A nanobody against an antibiotic biosynthesis monooxygenase

The surface covered by this nanobody lay on an antibiotic biosynthesis monooxygenase from Pseudomonadota, where helices and strands formed a largely hydrophobic patch beside a short loop carrying charged side chains. All structures and outcomes here were computed rather than measured, so every statement about binding is a prediction from a modelled interface.

Target sequence: MSQPTTRRSIYRIDRFNVPAKALAAFMERLHLTQRLLDKLPGCRQNLVLTQPDLAGEYNVMTVVEWSHESHFAAAKAVMQARYAQERFDPAAFMQQLGVQADLGTYRHV

Starting binder sequence: DVQLVESGGGLVQAGGSLRLSCAASGFTISKYNMYWGRQAPGKGREWVSGIMAVGGNTAYASSVKGRFTISRDNAKNTLYLQMNNLKPEDTALYYCARLDFDFYDQLKYWGQGTQVTVSS

Predicted starting complex, target first:
């Protein structure tokens, strides 16, 4: 049974439609990002999932649970600073690879 | 509360130049990655150019690289797109966008757009 503190968890569930040509490059960046998130305070779950491609729709999904909104906010700040240091522009990256994303943030009801 | 208002569009002959402006209110433009996009008739939205909040690095779509320049004026809280050597295929509704950082940044706040029409 979940305890009261887990009902404050933030679930980040992102789905990606990744073209076959872009899959290797996209997954390389995805794994780099997800491995960094895994080490941050408050990261309880970190899943990288795939499904068979029936029509090229969402073939990659990530699920990340943060124990509290403050940890989620801190993770965004840390990753934003790292991307700035790398001179990595995620929106340009996604556009150039043709990856479409459906990003979502969820809470317990 | 967040608003982006584009201006500076118009009719221009091929080879000409235009400078688009995007006046931002409700937030400090220098704290966000900012982008220009465009939508031609019958086509989907196309990313044109971006400028990063930190470091000011810029990026351009291959179709406009060398002809378009993105910049921002933090004192005026305004984003610009200088468009030179315009071509008929540049005809589109141009809009600016603010991206909230969200790991895999998505365009999140859009202006209404300003029309650019390039005659042959």
């Amino acid at each position: 049974m979940s305890q009261p503190t887990t009902r404050r968890s933030i679930y980040r569930i992102d789905r990606f439609n990744v073209p076959a040509k872009a899959l290797a490059a996209f997954m390389e960046r995805l794994h780099l990002t997800q491995r960094l998130l895994d080490k941050l305070p408050g990261c309880r779950q970190n899943l990288v999932l795939t499904q068979p491609d029936l029509a090229g729709e969402y073939n990659v999904m990530t699920v990340v649970e943060w124990s509290h909104e403050s940890h989620f906010a801190a993770a965004k700040a840390v990753m934003q600073a790292r991307y700035a240091q790398e001179r990595f522009d995620p929106a340009a990256f996604m556009q150039q690879l043709g990856v479409q994303a459906d990003l979502g943030t969820y809470r317990h009801v | 509360d967040v608003q982006l208002v584009e201006s500076g569009g118009g009719l221009v002959q091929a080879g000409g130049s235009l400078r688009l402006s995007c006046a931002a209110s409700g937030f400090t433009i220098s704290k966000y990655n900012m982008y220009w996009g465009r939508q031609a008739p019958g086509k989907g939205r196309e990313w044109v150019s971006g400028i990063m909040a930190v470091g000011g690095n810029t990026a351009y779509a291959s179709s406009v690289k060398g002809r378009f320049t993105i910049s921002r004026d933090n004192a005026k809280n305004t984003l610009y797109l200088q468009m030179n050597n315009l071509k008929p295929e540049d005809t589109a509704l141009y809009y600016c966008a603010r991206l909230d950082f969200d790991f895999y940044d998505q365009l999140k706040y859009w202006g209404q757009g300003t029309q650019v029409t390039v005659s042959s």

Residues are numbered sequentially along each chain, not by an antibody scheme. At the start, the binder's third complementarity-determining region (CDR3) laid Phe101, Phe103 and Tyr104 mainly against the target's helices, while its Asp102 paired with target Arg12. Binder Tyr35, Met52 and Asn57 met the target loop running from Arg87 to Asp89. All changes were made in the binder.

Variant 1. The predicted consequence of Tyr104Leu for complex formation was a large loss relative to the starting design. The tyrosine had rested against target Phe16, Leu30, Thr33 and Met94, and with leucine the binder could not be placed reliably. Hydrophobic character alone was apparently insufficient, perhaps because leucine lacks the reach, flat face and hydroxyl of tyrosine.

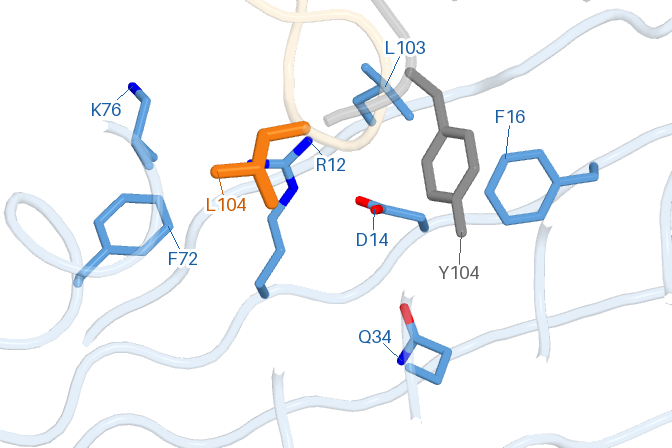
Tyr104Leu laid onto the earlier pose, with the old side chain in gray, the new one in orange and target residues, including Phe16, Gln34 and Leu103, in blue. In every panel, a dashed line is a polar contact in that particular model; the description keeps to bonds found in a majority of the models.

Variant 2. Leu99Gln produced weaker predicted binding than the starting design. This CDR3 leucine had only grazed target Ala91, yet glutamine left the arrangement of the complex uncertain. So marginal a contact does not explain the loss, although a polar amide may have disturbed the base of the loop.

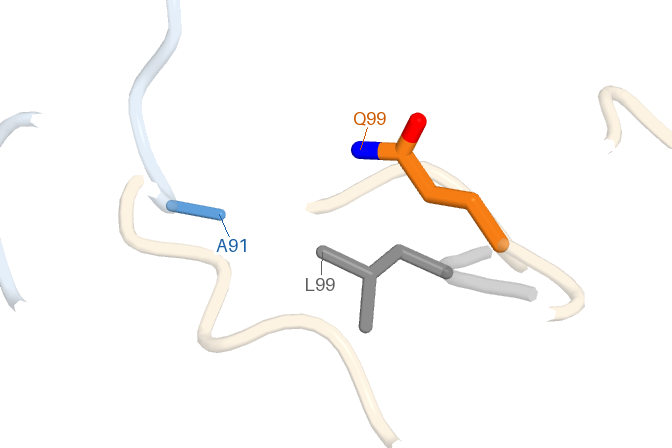
Leu99Gln beside target Ala91.

Variant 3. Phe101His and Phe103Trp together left the binder's modelled hold much looser. Binder Phe101 had lain along target Lys76, Met79, Gln80 and Tyr83, while Phe103 sat among target Leu37, Phe72, Ala75, Lys76 and Met79. No dependable complex emerged, and either the more polar histidine or the bulkier tryptophan could have been responsible.

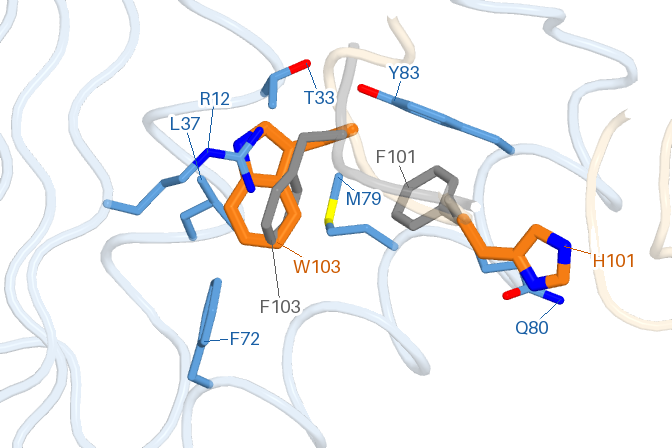
Phe101His and Phe103Trp among target residues including Leu37, Phe72, Met79 and Tyr83.

Variant 4. In the model, Tyr104Phe appeared to make the binder far worse at binding the target. The change kept the ring that had met target Phe16, Leu30, Thr33 and Met94, but the binding geometry became uncertain. This suggested a role for the hydroxyl, though the starting contacts showed no hydrogen bond to account for it.

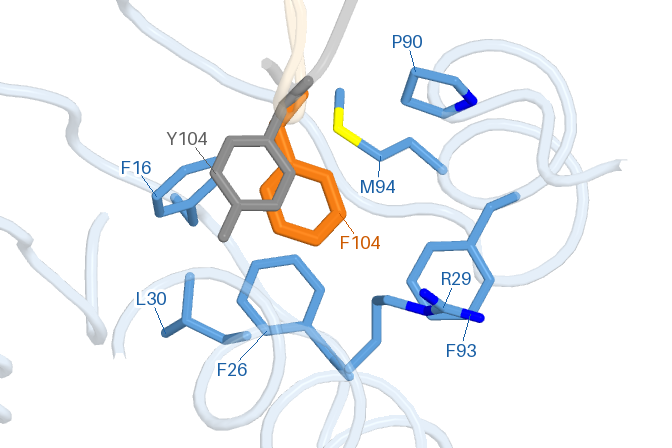
Tyr104Phe with target residues including Phe16, Leu30 and Met94.

Variant 5. Asn57Glu combined with Phe103Gly brought a large computed loss in complex formation. Asn57, in CDR2, had touched target Arg87, and the Phe103 ring had occupied the hydrophobic site around target Leu37 and Phe72. The variant found no convincing placement. Glycine would vacate that site and loosen the loop, but its effect could not be separated from that of the glutamate.

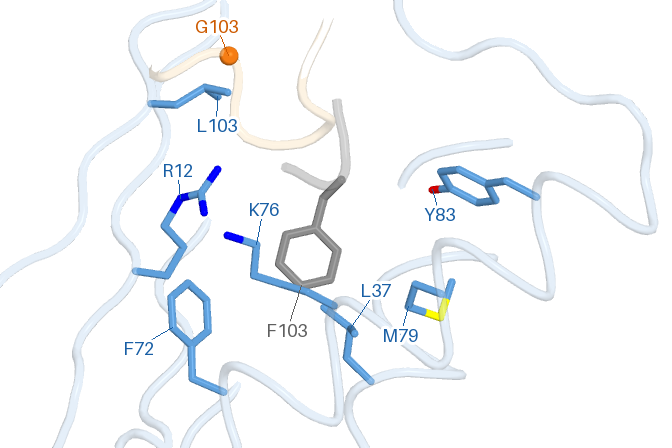
Phe103Gly laid onto the earlier pose, near target Leu37, Phe72, Lys76 and Met79.

Variant 6. What Phe101Pro produced in the starting design was much weaker predicted binding. It removed the ring lying along target Lys76, Met79, Gln80 and Tyr83, and no new contacts could be assigned with confidence. Proline also restricts the backbone, which this particular version of CDR3 may have accommodated poorly.

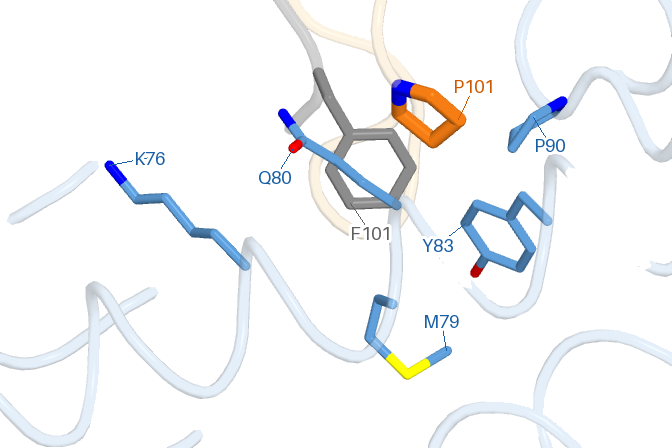
Phe101Pro beside target Lys76, Met79, Gln80 and Tyr83.

Variant 7. Met52Lys left the predicted grip on the target far looser. The CDR2 methionine had nestled against target Arg87, Phe88 and Asp89, whereas the lysine variant had no well-defined position. Although lysine might have paired with the aspartate, a partly buried positive charge near the arginine was plausibly too costly.

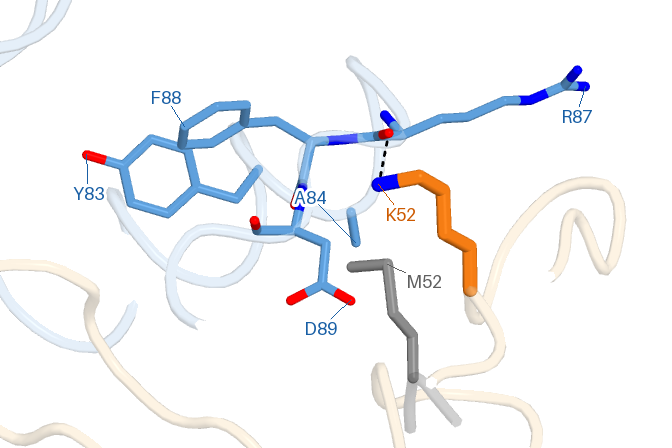
Met52Lys at the target loop of Arg87, Phe88 and Asp89.

Variant 8. With Asn57Asp, the binder appeared much poorer at binding in the model. Asparagine had leaned on target Arg87, so an acid might have seemed complementary, but no trustworthy complex formed. That contact does not explain the result. The starting sequence remained the best design so far.

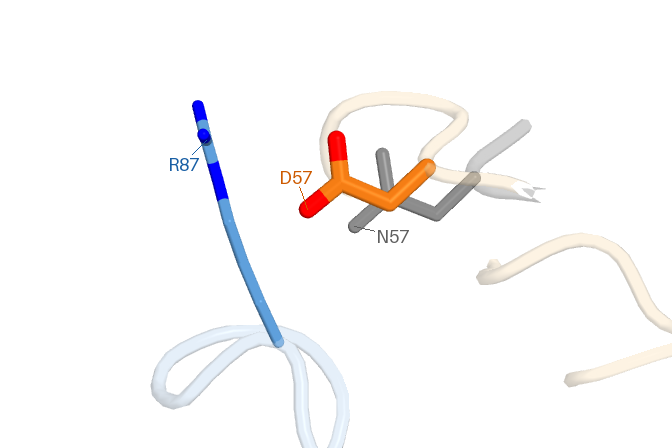
Asn57Asp next to target Arg87.

Variant 9. For Asp105Gly, the predicted consequence was a gain in binding. The CDR3 aspartate had pressed against target Ala91, while glycine only brushed target Pro90, Ala91 and Met94. Elsewhere, the backbone of binder Phe103 gained a hydrogen bond to target Tyr83. Removing a charge from nonpolar surroundings, or freeing the backbone, may have let the loop settle. This became the best design so far.

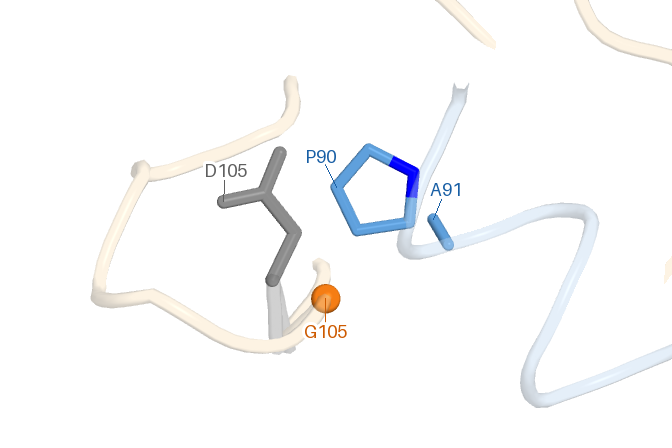
Asp105Gly beside target Pro90 and Ala91.

Variant 10. Asp102Trp with Phe103Asp gave far weaker computed binding than the Gly105 design. The pair removed both the acid bridging to target Arg12 and the ring seated among target Leu37, Phe72 and Met79, leaving no credible bound arrangement. Exchanging charged and aromatic character probably mismatched both sites, although the individual costs were not resolved.

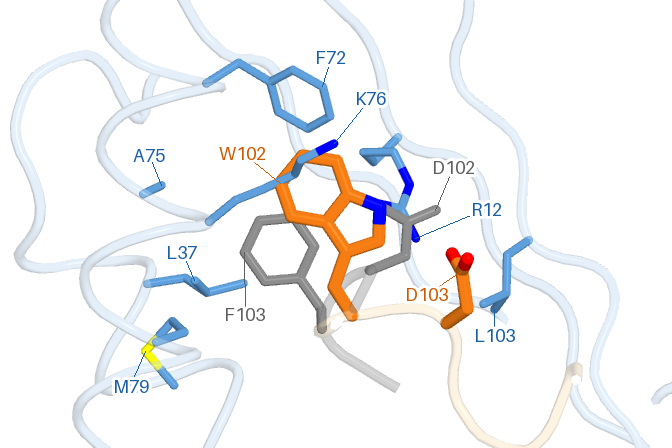
Asp102Trp and Phe103Asp laid onto the earlier pose, near target Arg12, Leu37, Phe72 and Met79.

Variant 11. Asp102Leu left the modelled hold much looser than that of the best design so far. Aspartate had engaged target Arg12 through a salt bridge and a backbone hydrogen bond, and with leucine the binder's placement was doubtful. Leucine is similarly branched but uncharged, which pointed to the charge pair as an anchor.

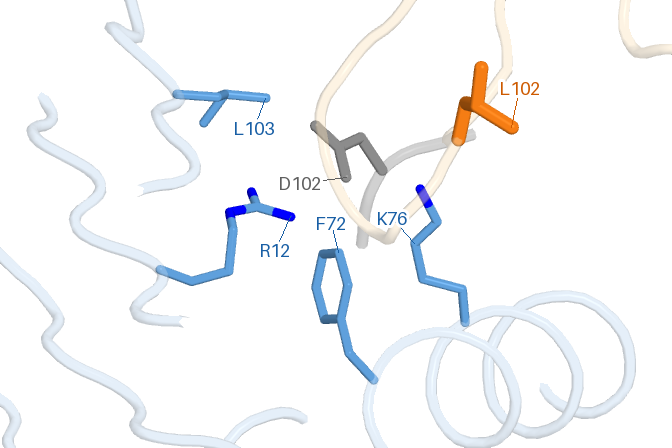
Asp102Leu laid onto the earlier pose, with target Arg12, Phe72, Lys76 and Leu103.

Variant 12. In the model, Phe101Glu appeared to make the binder worse at binding. Broad contact with target Lys76, Met79, Gln80 and Tyr83 shrank to a glancing touch on Lys76. Binder Tyr104 gained a hydrogen bond to the backbone of target Leu30, but this seemingly did not offset the exchange of nonpolar packing for a poorly paired charge.

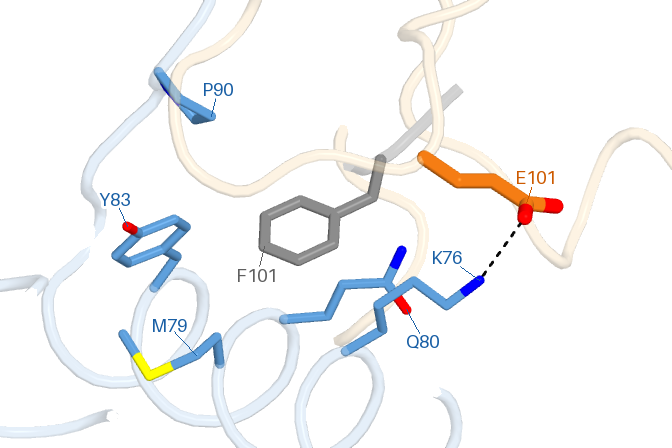
Phe101Glu facing target Lys76, Met79, Gln80 and Tyr83.

Variant 13. Val54Ile and Phe101Pro together yielded a predicted gain in complex formation. In CDR2, isoleucine kept valine's contact with target Ala84. Proline rested on target Lys76 and Gln80, and binder Phe103 now reached target Trp66. Since proline had fared badly in variant 6, its effect seemed to depend on context, supplied by Gly105, Ile54 or both. Neither new change could be credited alone, and both were carried forward.

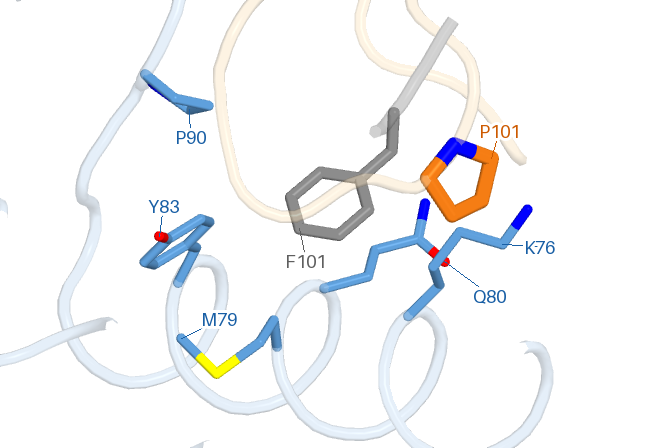
Phe101Pro with target Lys76, Met79, Gln80, Tyr83 and Pro90.

Variant 14. Leu99Ala produced tighter predicted binding. Leucine had skimmed target Pro90 and alanine only skimmed Ala91, so the main differences lay elsewhere. Binder Trp47 reached target Gln96, the backbone of binder Asp102 hydrogen-bonded to target Gln80, and binder Tyr104 bonded to the backbone of target Leu30, while binder Phe103 lost touch with target Arg12. A smaller residue at the base of CDR3 may have allowed closer seating. Ala99 joined the best design so far.

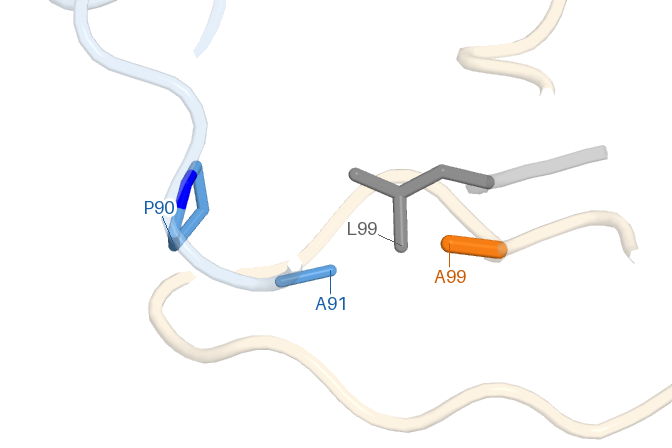
Leu99Ala near target Pro90 and Ala91.

Variant 15. Leu107Tyr loosened the computed hold relative to the Ala99 design. This CDR3 position traded contact with target Gln95 for contact with Ala91, and binder Tyr104 lost its packing against target Leu103. The larger ring may have nudged the loop out of its earlier fit.

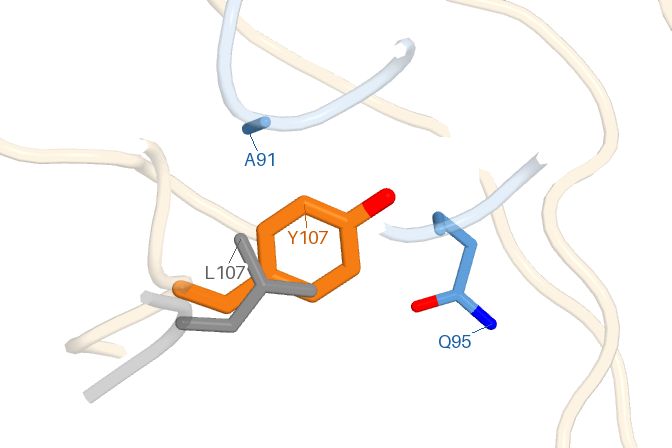
Leu107Tyr with target Ala91 and Gln95.

Variant 16. As modelled, Asp102Trp left the binder far less able to bind. Aspartate had provided a salt bridge to target Arg12, a backbone hydrogen bond to target Gln80 and contact with target Leu103. Tryptophan gave no reliable complex. As with leucine, loss of the negative charge was a likely cause, here perhaps compounded by bulk.

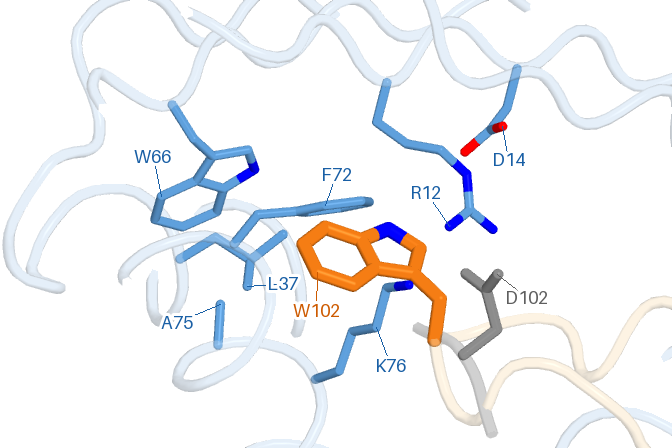
Asp102Trp among target residues including Arg12, Asp14, Trp66 and Phe72.

Variant 17. The predicted consequence of Tyr104Phe, now made in the Ala99 design, was a loss of binding. The ring stayed against target Phe16, Leu30, Thr33 and Met94, but hydrogen bonds to the target's Gln34 and Leu30 backbone disappeared, along with contact to its Leu103. The penalty was milder than in variant 4, and suggested that the hydroxyl served polar partners within an otherwise hydrophobic site.

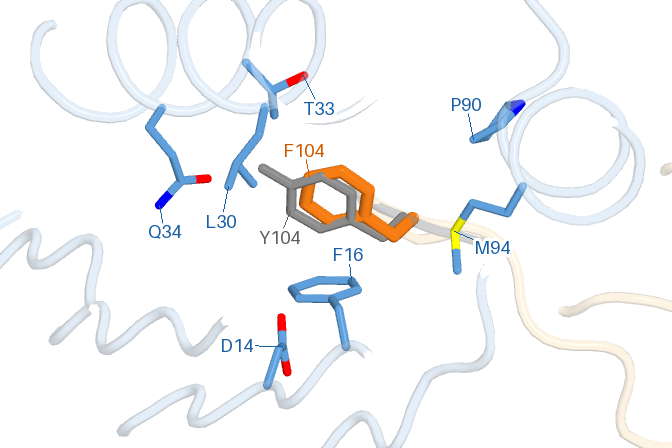
Tyr104Phe among target Phe16, Leu30, Thr33, Gln34 and Met94.

Variant 18. Tyr35Phe with Pro101Leu resulted in much weaker modelled binding. Tyr35, in CDR1, had hydrogen-bonded to target Asp89 and lain against it and Ala91, while binder Pro101 touched target Gln80. The variant could not be positioned with confidence. The missing hydroxyl, the loss of proline's backbone constraint or both may have been responsible.

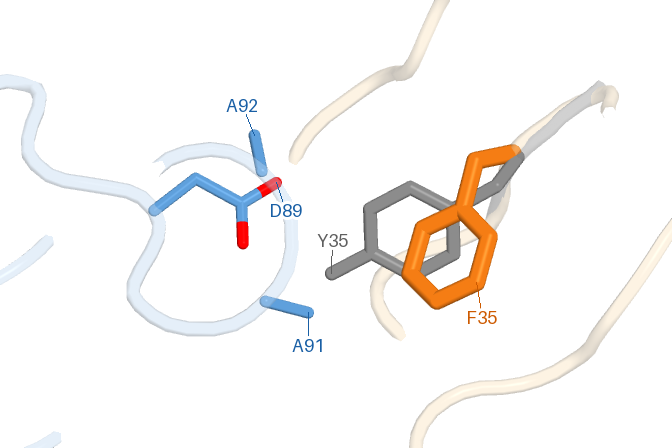
Tyr35Phe laid onto the earlier pose, beside target Asp89, Ala91 and Ala92.

Variant 19. Leu107Ile left the predicted hold about as it was. Contact with target Gln95 gave way to a light touch on Ala91, while binder Met52 gained contact with target Tyr83. These small shifts may have balanced, as is plausible for aliphatic side chains of equal size. The change was not carried forward.

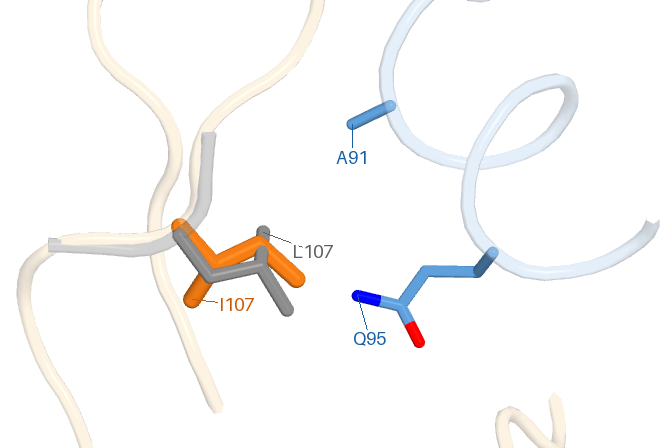
Leu107Ile with target Ala91 and Gln95.

The best design overall was variant 14, which carried Val54Ile, Leu99Ala, Phe101Pro and Asp105Gly. It was predicted to bind far better than the starting design, and its interface was modelled with confidence.

Final binder sequence: DVQLVESGGGLVQAGGSLRLSCAASGFTISKYNMYWGRQAPGKGREWVSGIMAIGGNTAYASSVKGRFTISRDNAKNTLYLQMNNLKPEDTALYYCARADPDFYGQLKYWGQGTQVTVSS

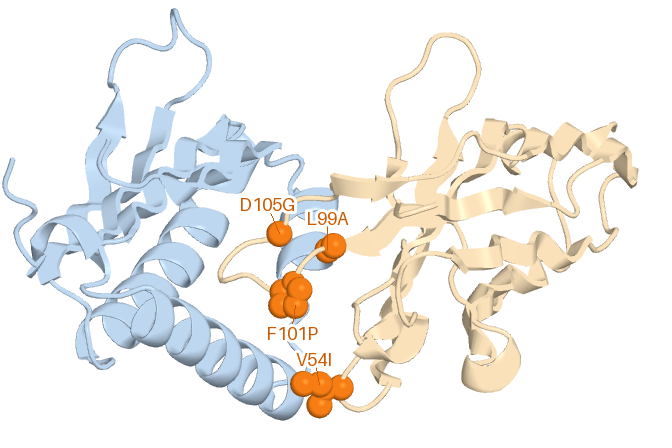
The whole final complex, with the target in pale blue, the binder in pale orange and the side chains that differ from the start as orange spheres.

Against this target, the predictions favored an interface centered on three consecutive CDR3 residues. Asp102 supplied a negative charge for target Arg12, and Tyr104 supplied both a ring for the site around target Phe16 and a hydroxyl for the target's Gln34 and Leu30 backbone. Between them, Phe103 filled the hydrophobic site lined by target Leu37, Trp66, Phe72 and Met79, although it was never changed alone. Around this core, binder Tyr35 hydrogen-bonded to target Asp89, the binder's uncharged Met52 and Asn57 covered the target loop, and its Ile54 met target Ala84. Binder Trp47 and Leu107 lay against target Gln95, and binder Gln106 bonded to the backbone of target Ala101.

The predictions also favored small residues at binder positions 99 and 105 and an aliphatic one at 107, with proline at 101 favored only in the company of Ile54 and Gly105. They disfavored hydrophobic replacements for Asp102, loss of the Tyr104 hydroxyl, lysine at 52, acids at 57 or 101, glutamine at 99 and tyrosine at 107.